The binder covered an exposed strand of acylphosphatase, together with the helix on one side of it and the neighbouring strands and loops on the other. This surface offered backbone groups for pairing, several hydrophobic side chains and charges of both signs.

Target sequence: MKQVRVKVLLEGRVQGVSMRYYTQRQASEVGVGGFVRNLSDGRVEAVFEGPQDKVDAMLEWCKTGAPSARIDSIALRYEEPEGRFTGFNVRY

Starting minibinder, 77 residues: QLRDALDVLFEALRSPEFRDLLEKNGIDTIIFNRRPPGEPSKHAIRLDAGAPDVLYINAGEVKTVEDVLEAARRKAQ

Here is the predicted structure of the unmutated complex.
């Protein structure tokens, strides 16, 4: 399976809605590596790395995100896989 | 008639044709904005939506996968 890495930036009502918790839970269930964190400008940054079908599943999930989230804009950046994540973590 | 534009975007992302357009034209970043026209996203400011490697898509302009493909073609021009 082709390995892919995608950086996702979420803008909208995305902080203060438990987005990091739900993203970590979803990524762990799907089986992708990476991280999620809040940015100081109000966005959420997530990086997903893994098999293409699993990363695609995480991207589909990001259309809605956490139950209380409202996604106003999404940026996706395709990056070279690093192969160094040992799970999915919340970063601060 | 009205599809969620984000669903249409992700359908396009699964398309080999769209992926070939992105690669052919050096596009590695896609910004999708649901905000009203004239209200740019922070992504557009921070990533420079006019940069050659960035494809900016406004949700109000997307009804079908072909609309997404056409946006990529216009960027290449």

All structures and binding outcomes here were model predictions, and experiments might show something different.

At the start, binder residues 28 to 34 ran along target residues 72 to 78, joined by backbone hydrogen bonds. The binder's first helix lay against the target helix, while its third helix reached target Glu11, Asp41 and Arg43. Each variant made one swap in the parent sequence, the best design up to that point.

The first swap was isoleucine 30 to phenylalanine, in the binder strand, where Ile30 paired its backbone with target Leu76. This variant was predicted to bind far more weakly than the parent sequence. Phe30 kept the pairing and touched target Tyr78, but the binder's salt bridges to target Glu60 and Asp56 disappeared. Fitting in the ring may have displaced the binder's helices.

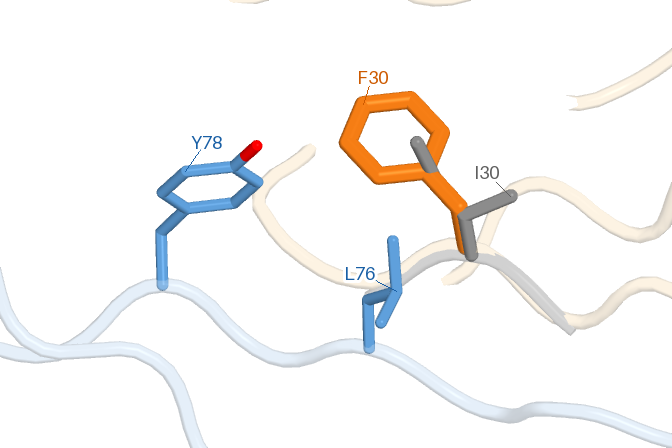
Isoleucine 30 to phenylalanine beside target Leu76 and Tyr78, with the old side chain gray, the new one orange and target residues blue. Throughout, dashed lines are the polar contacts of just the one model drawn; only those that persist from model to model count as bonds in the text.

Leucine 47 to alanine shortened a third-helix side chain that only grazed target Leu9 and Ala75. When the swap was applied, predicted binding stayed about level, and the parent sequence was kept. Ala47 made no lasting contact, and binder His43 lost hydrogen bonds to the target, suggesting that neither those bonds nor the leucine contributed much.

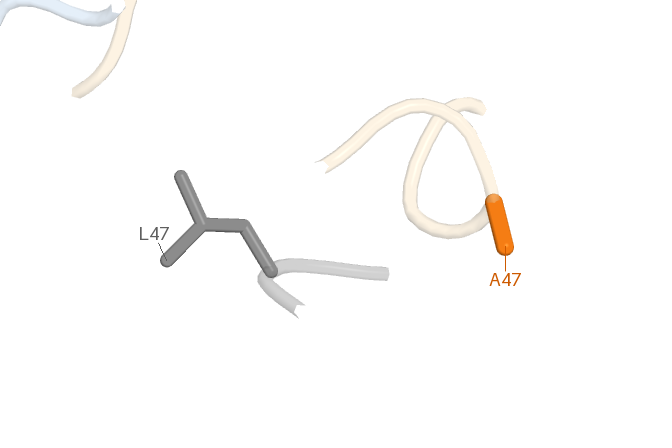
Leucine 47 to alanine, with the old binder laid onto the new pose.

Aspartate 28 to asparagine altered a loop residue whose backbone bonded to that of target Tyr78. For this binder, modelled association was favored over the parent sequence, and Asn28 was carried forward. The contacts were unchanged and did not explain the gain, though removing a negative charge may have helped.

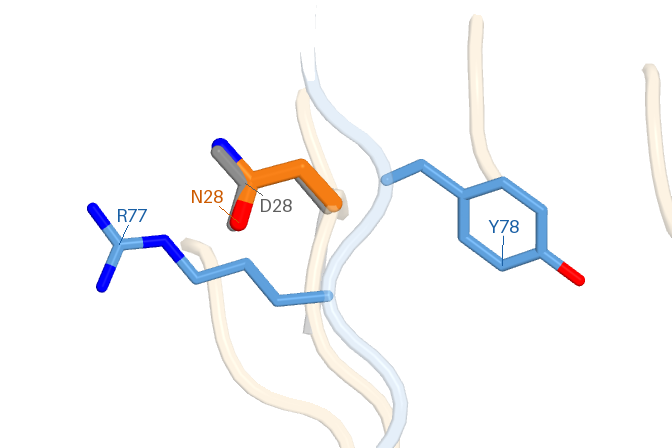
Aspartate 28 to asparagine near target Arg77 and Tyr78.

Phenylalanine 10 to methionine replaced a first-helix ring resting against target Leu59, Glu60 and Lys63. Predicted affinity fell sharply. Met10 reached only Leu59, and farther away binder Lys42 lost its hydrogen bonds to target Glu11 and Asp41. A flexible chain probably could not cover this helix face as the broad, rigid ring had.

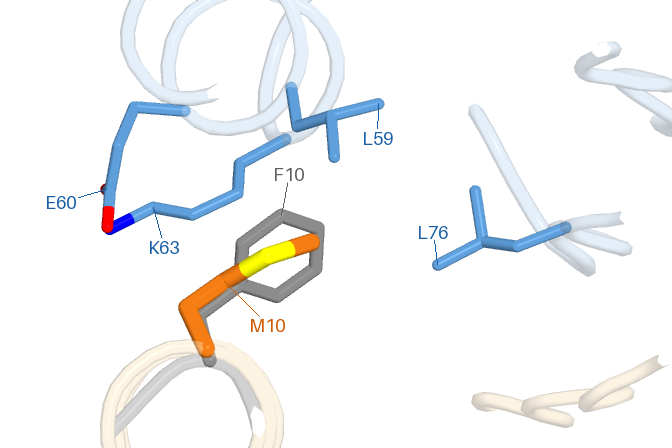
Phenylalanine 10 to methionine with target Leu59, Glu60, Lys63 and Leu76.

Histidine 43 to serine changed a third-helix residue with extensive contacts, including target Leu9, Glu11, Arg43 and Ser73 through Ala75. With serine, the binder ranked above the parent sequence in predicted binding, and the swap was kept. Ser43 gave up the packing but hydrogen-bonded to target Glu11 and Arg43, while binder Thr29 gained a bond to target Arg77. A small hydroxyl side chain apparently suited this charged spot better than a ring.

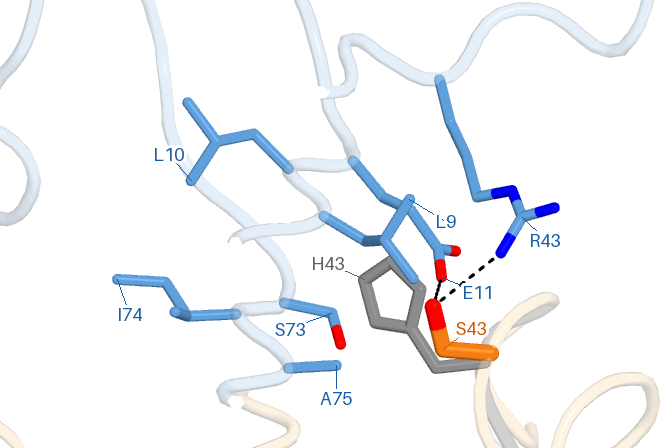
Histidine 43 to serine among target Leu9, Glu11, Arg43 and Ser73 through Ala75.

Arginine 46 to glutamate reversed a charge in the same helix. Arg46 had formed a salt bridge with target Asp41 but also sat near the positive target Arg43. The variant was predicted to bind more strongly and became the parent sequence. Glu46 bridged to target Arg43, so turning repulsion into attraction seems to have outweighed losing the old bridge.

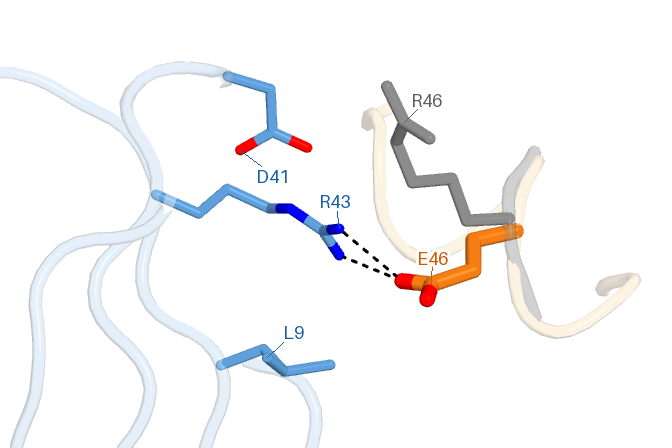
Arginine 46 to glutamate near target Leu9, Asp41 and Arg43.

Lysine 42 to glutamate reversed another third-helix charge. Lys42 lay against target Glu11, Asp41 and Arg43, with its backbone hydrogen-bonded to Glu11. Once this swap was made, predicted binding went down steeply. Glu42 held no stable contact, and binder Ser43 lost its bond to target Arg43. The nearby target carboxylates probably repelled the new one.

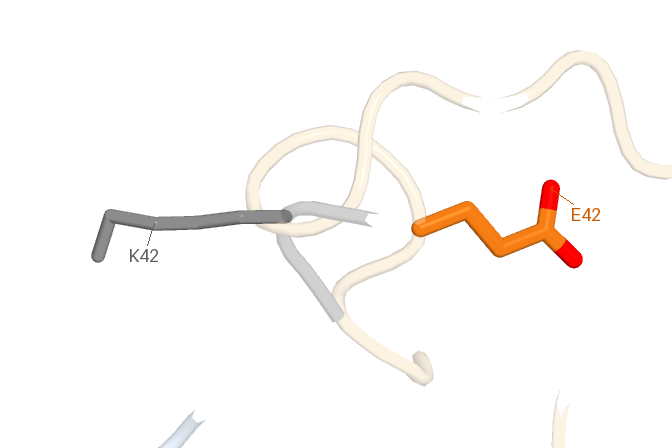
Lysine 42 to glutamate, with the old binder superimposed on the new pose.

Isoleucine 31 to threonine placed a hydroxyl in the binder strand, where Ile31 lightly touched target Ser73, Ile74 and Ala75. Modelled association was strongly disfavored relative to the parent sequence. Thr31 settled against target Ala75, but the backbone of binder Phe32 lost its bond to target Ser73. Hydrophobic bulk here may have helped position the strand despite making little direct contact.

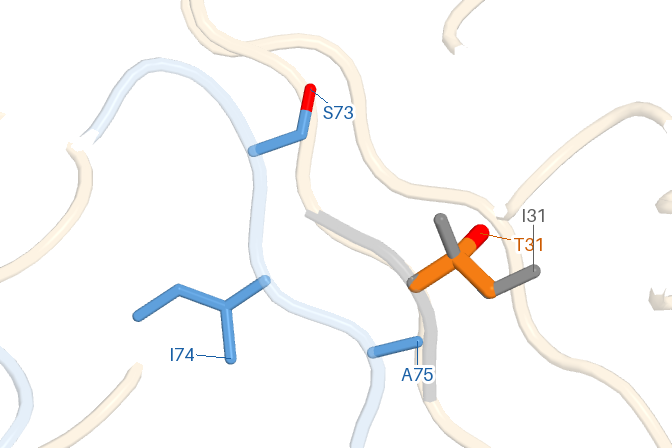
Isoleucine 31 to threonine opposite target Ser73, Ile74 and Ala75.

Lysine 42 to glycine removed the side chain that lay across target Glu11, Asp41 and Arg43. Computed affinity dropped by a large margin. Gly42 had no persistent contact, binder Ser43 lost hydrogen bonds, and binder Glu46 lost its salt bridge. Glycine's flexibility may have loosened the start of the third helix, taking its neighbours out of position.

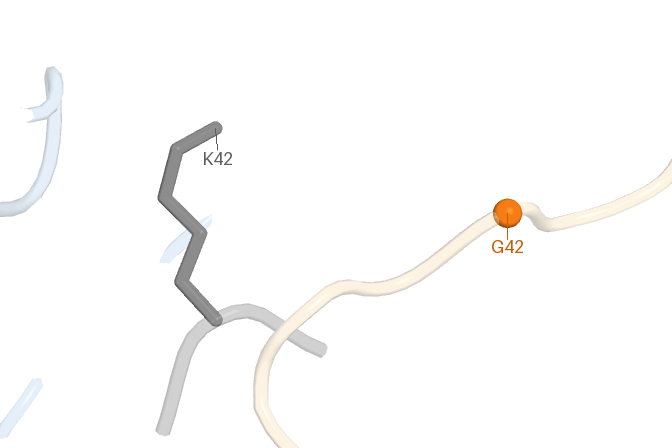
Lysine 42 to glycine, with the old binder overlaid on the new pose.

Isoleucine 31 to leucine moved the branch point of the side chain skimming target Ser73 through Ala75. In predicted binding, this variant ranked alongside the parent sequence, which stayed in place. Leu31 leaned on target Ala75, as threonine had, but without disturbing other contacts. That supported a need for hydrophobic bulk more than for an exact shape.

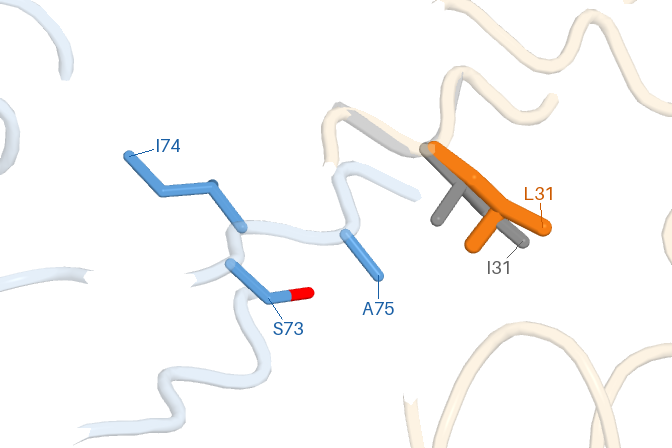
Isoleucine 31 to leucine opposite target Ser73, Ile74 and Ala75.

Asparagine 33 to phenylalanine enlarged a strand residue in marginal contact with target Asp72 and Ser73. This binder was predicted to bind much more weakly than the parent sequence. Phe33 pressed against Ser73, while binder Arg34 lost its bond to target Ile71 and its packing against Asp72. The backbone bond from binder Lys42 to target Glu11 also went. The ring probably crowded this polar end of the strand.

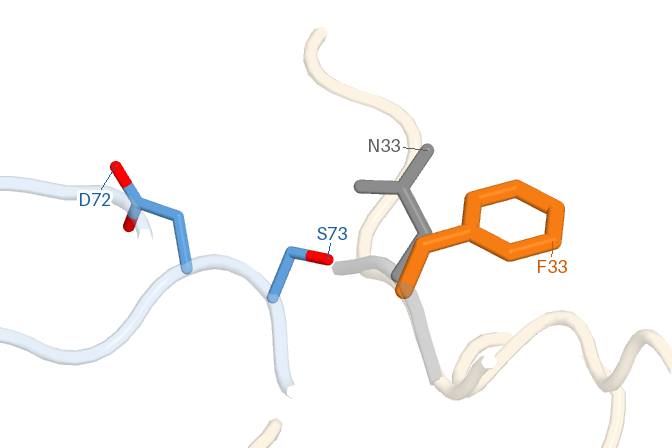
Asparagine 33 to phenylalanine near target Asp72 and Ser73.

Phenylalanine 32 to leucine changed the strand residue whose backbone bonded to target Ser73 and Ile74. With the swap applied, predicted binding went down. Leu32 retained those bonds, but binder Arg34 lost its bond to target Ile71, and binder Leu2 moved against target Ile71 and Asp72. The ring may have served as a spacer that set the local geometry.

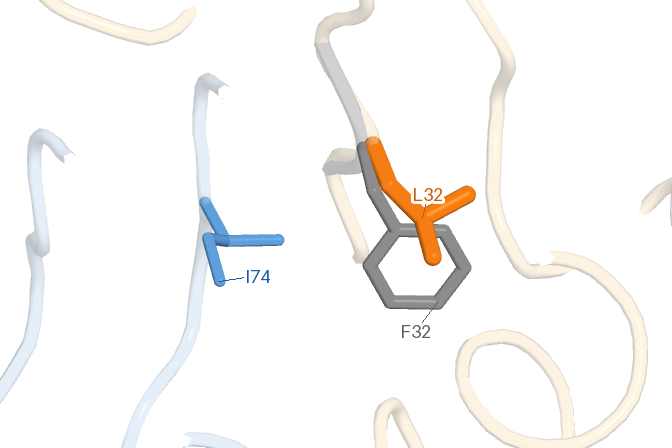
Phenylalanine 32 to leucine beside target Ile74.

Aspartate 7 to threonine replaced the first-helix residue that formed a salt bridge with target Lys63. For this variant, computed association was much less favorable than for the parent sequence. Thr7 still hydrogen-bonded to Lys63, but binder Phe32 and Arg34 lost bonds along target residues 71 to 73. The charge pair may have held the whole binder in alignment.

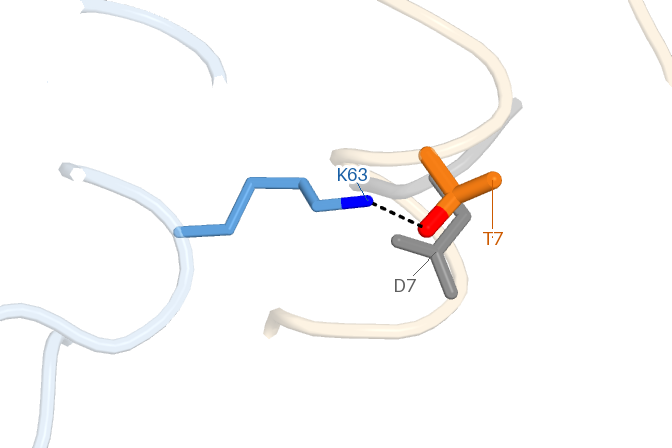
Aspartate 7 to threonine beside target Lys63.

Leucine 47 to glutamate put a charge where the third helix brushed target Leu9, Ala75 and Arg77. Predicted affinity was far lower. Glu47 found no stable partner, and although some packing appeared elsewhere, binder Phe32 and Lys42 lost their backbone bonds to target Ser73 and Glu11, respectively. Since alanine had been tolerated, the likely cost was a carboxylate beside a partly hydrophobic patch.

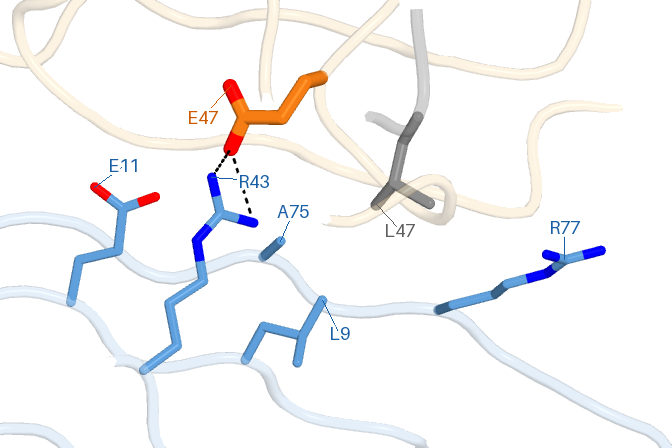
Leucine 47 to glutamate with target Leu9, Glu11, Arg43, Ala75 and Arg77.

Leucine 6 to methionine lengthened a first-helix side chain nestled against target Lys63 and Ile74. The variant ranked level with the parent sequence in modelled binding and was not adopted. Met6 kept those contacts and also reached target Ile71. Either hydrophobic chain seemed adequate, and the extra contact brought no evident benefit.

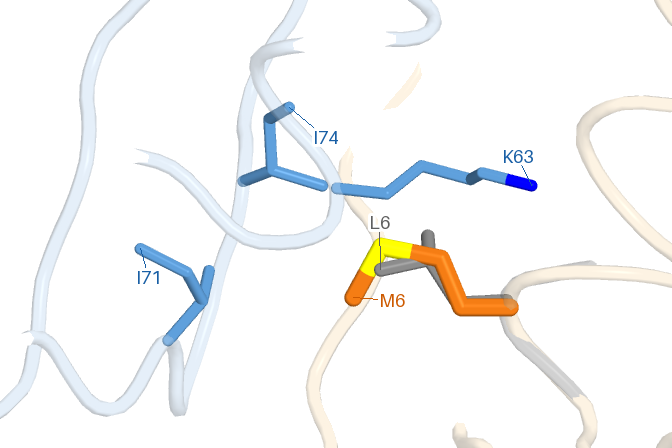
Leucine 6 to methionine near target Lys63, Ile71 and Ile74.

Serine 43 to leucine exchanged the hydroxyl that bonded to target Glu11 and Arg43 for a larger, nonpolar group. This binder was predicted to bind far more weakly than the parent sequence. Leu43 recovered much of histidine's packing, including target Leu9 and Ser73 through Ala75, but retained only the backbone bond to Glu11. Across the residues tried here, small size and hydrogen bonding appeared to matter more than surface covered.

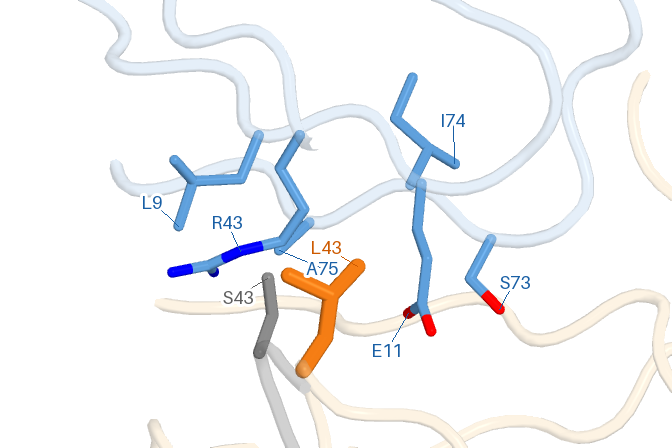
Serine 43 to leucine among target Leu9, Glu11, Arg43 and Ser73 through Ala75.

Arginine 35 to tyrosine changed a loop residue that formed a salt bridge with target Glu11 and rested on target Asp72. Predicted association was on par with the parent sequence, so arginine stayed. Tyr35 hydrogen-bonded to Glu11 and still touched Asp72, suggesting that a neutral donor with enough reach could stand in for the charge.

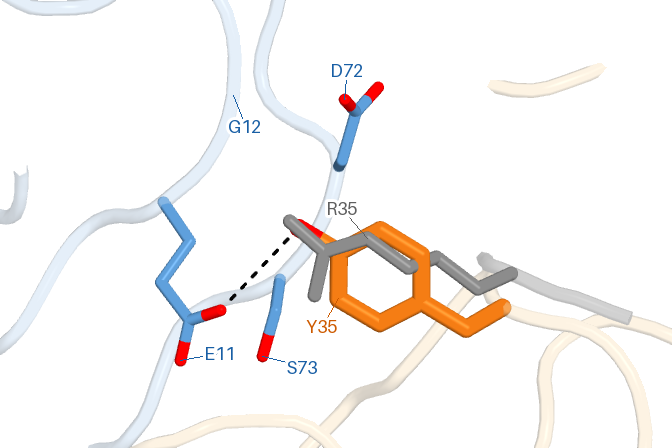
Arginine 35 to tyrosine with target Glu11, Gly12, Asp72 and Ser73.

Lysine 42 to asparagine put a shorter, neutral side chain where lysine met target Glu11, Asp41 and Arg43. Predicted affinity was essentially flat, and lysine was retained. Unlike glutamate and glycine, Asn42 preserved the backbone bond to Glu11 and the contact with target Arg43. Keeping that backbone in place therefore seemed more important than a positive charge.

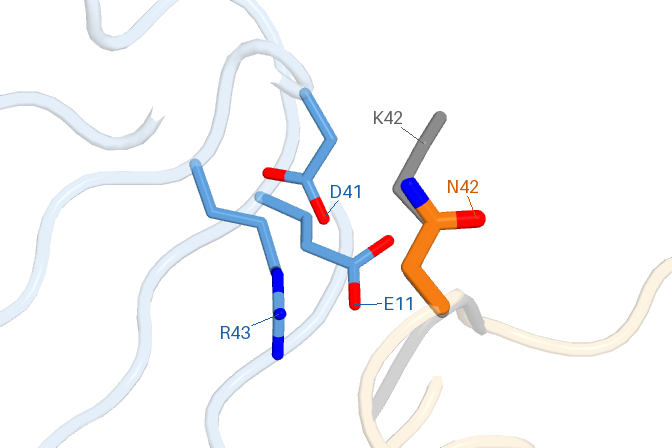
Lysine 42 to asparagine near target Glu11, Asp41 and Arg43.

The best design overall combined aspartate 28 to asparagine, histidine 43 to serine and arginine 46 to glutamate. It ranked far above the starting binder in predicted binding, with a confidently modelled interface.

Final sequence: QLRDALDVLFEALRSPEFRDLLEKNGINTIIFNRRPPGEPSKSAIELDAGAPDVLYINAGEVKTVEDVLEAARRKAQ

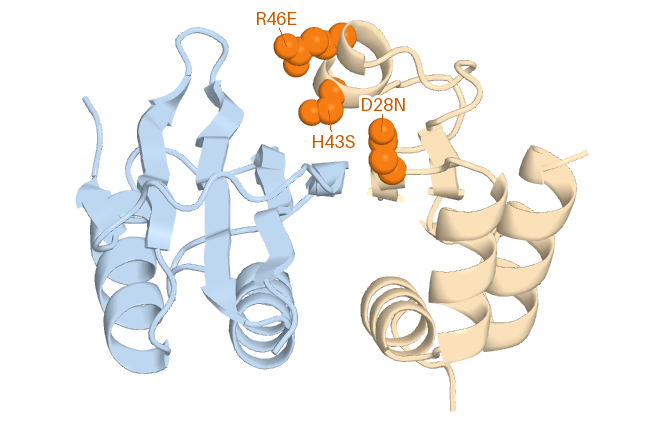
The final complex, with the target pale blue, the binder pale orange and side chains that differ from the start as orange spheres.

For this target, the predictions favored a binder that paired its backbone at positions 28, 30, 32 and 34 with target Tyr78, Leu76, Ile74 and Asp72. Along that stretch of the binder they preferred neutral Asn28, isoleucine at 30, isoleucine or leucine at 31, and phenylalanine at 32. Against the target helix, they favored a hydrophobic residue at binder position 6, the ring of Phe10, and Asp7 opposite target Lys63. Binder Arg14 and Arg19 bridged to target Glu60 and Asp56, although neither was varied.

Around target Glu11 and Arg43, the predictions favored well-placed polar groups on the binder: arginine or tyrosine at 35, lysine or asparagine at 42, serine at 43 and glutamate at 46. They argued against phenylalanine at 30 or 33, threonine at 7 or 31, losing the rings at 10 or 32, glycine at 42, leucine at 43, and glutamate at 42 or 47. Added packing alone was a poor guide, and the large predicted losses usually came with broken hydrogen bonds or salt bridges elsewhere in the interface.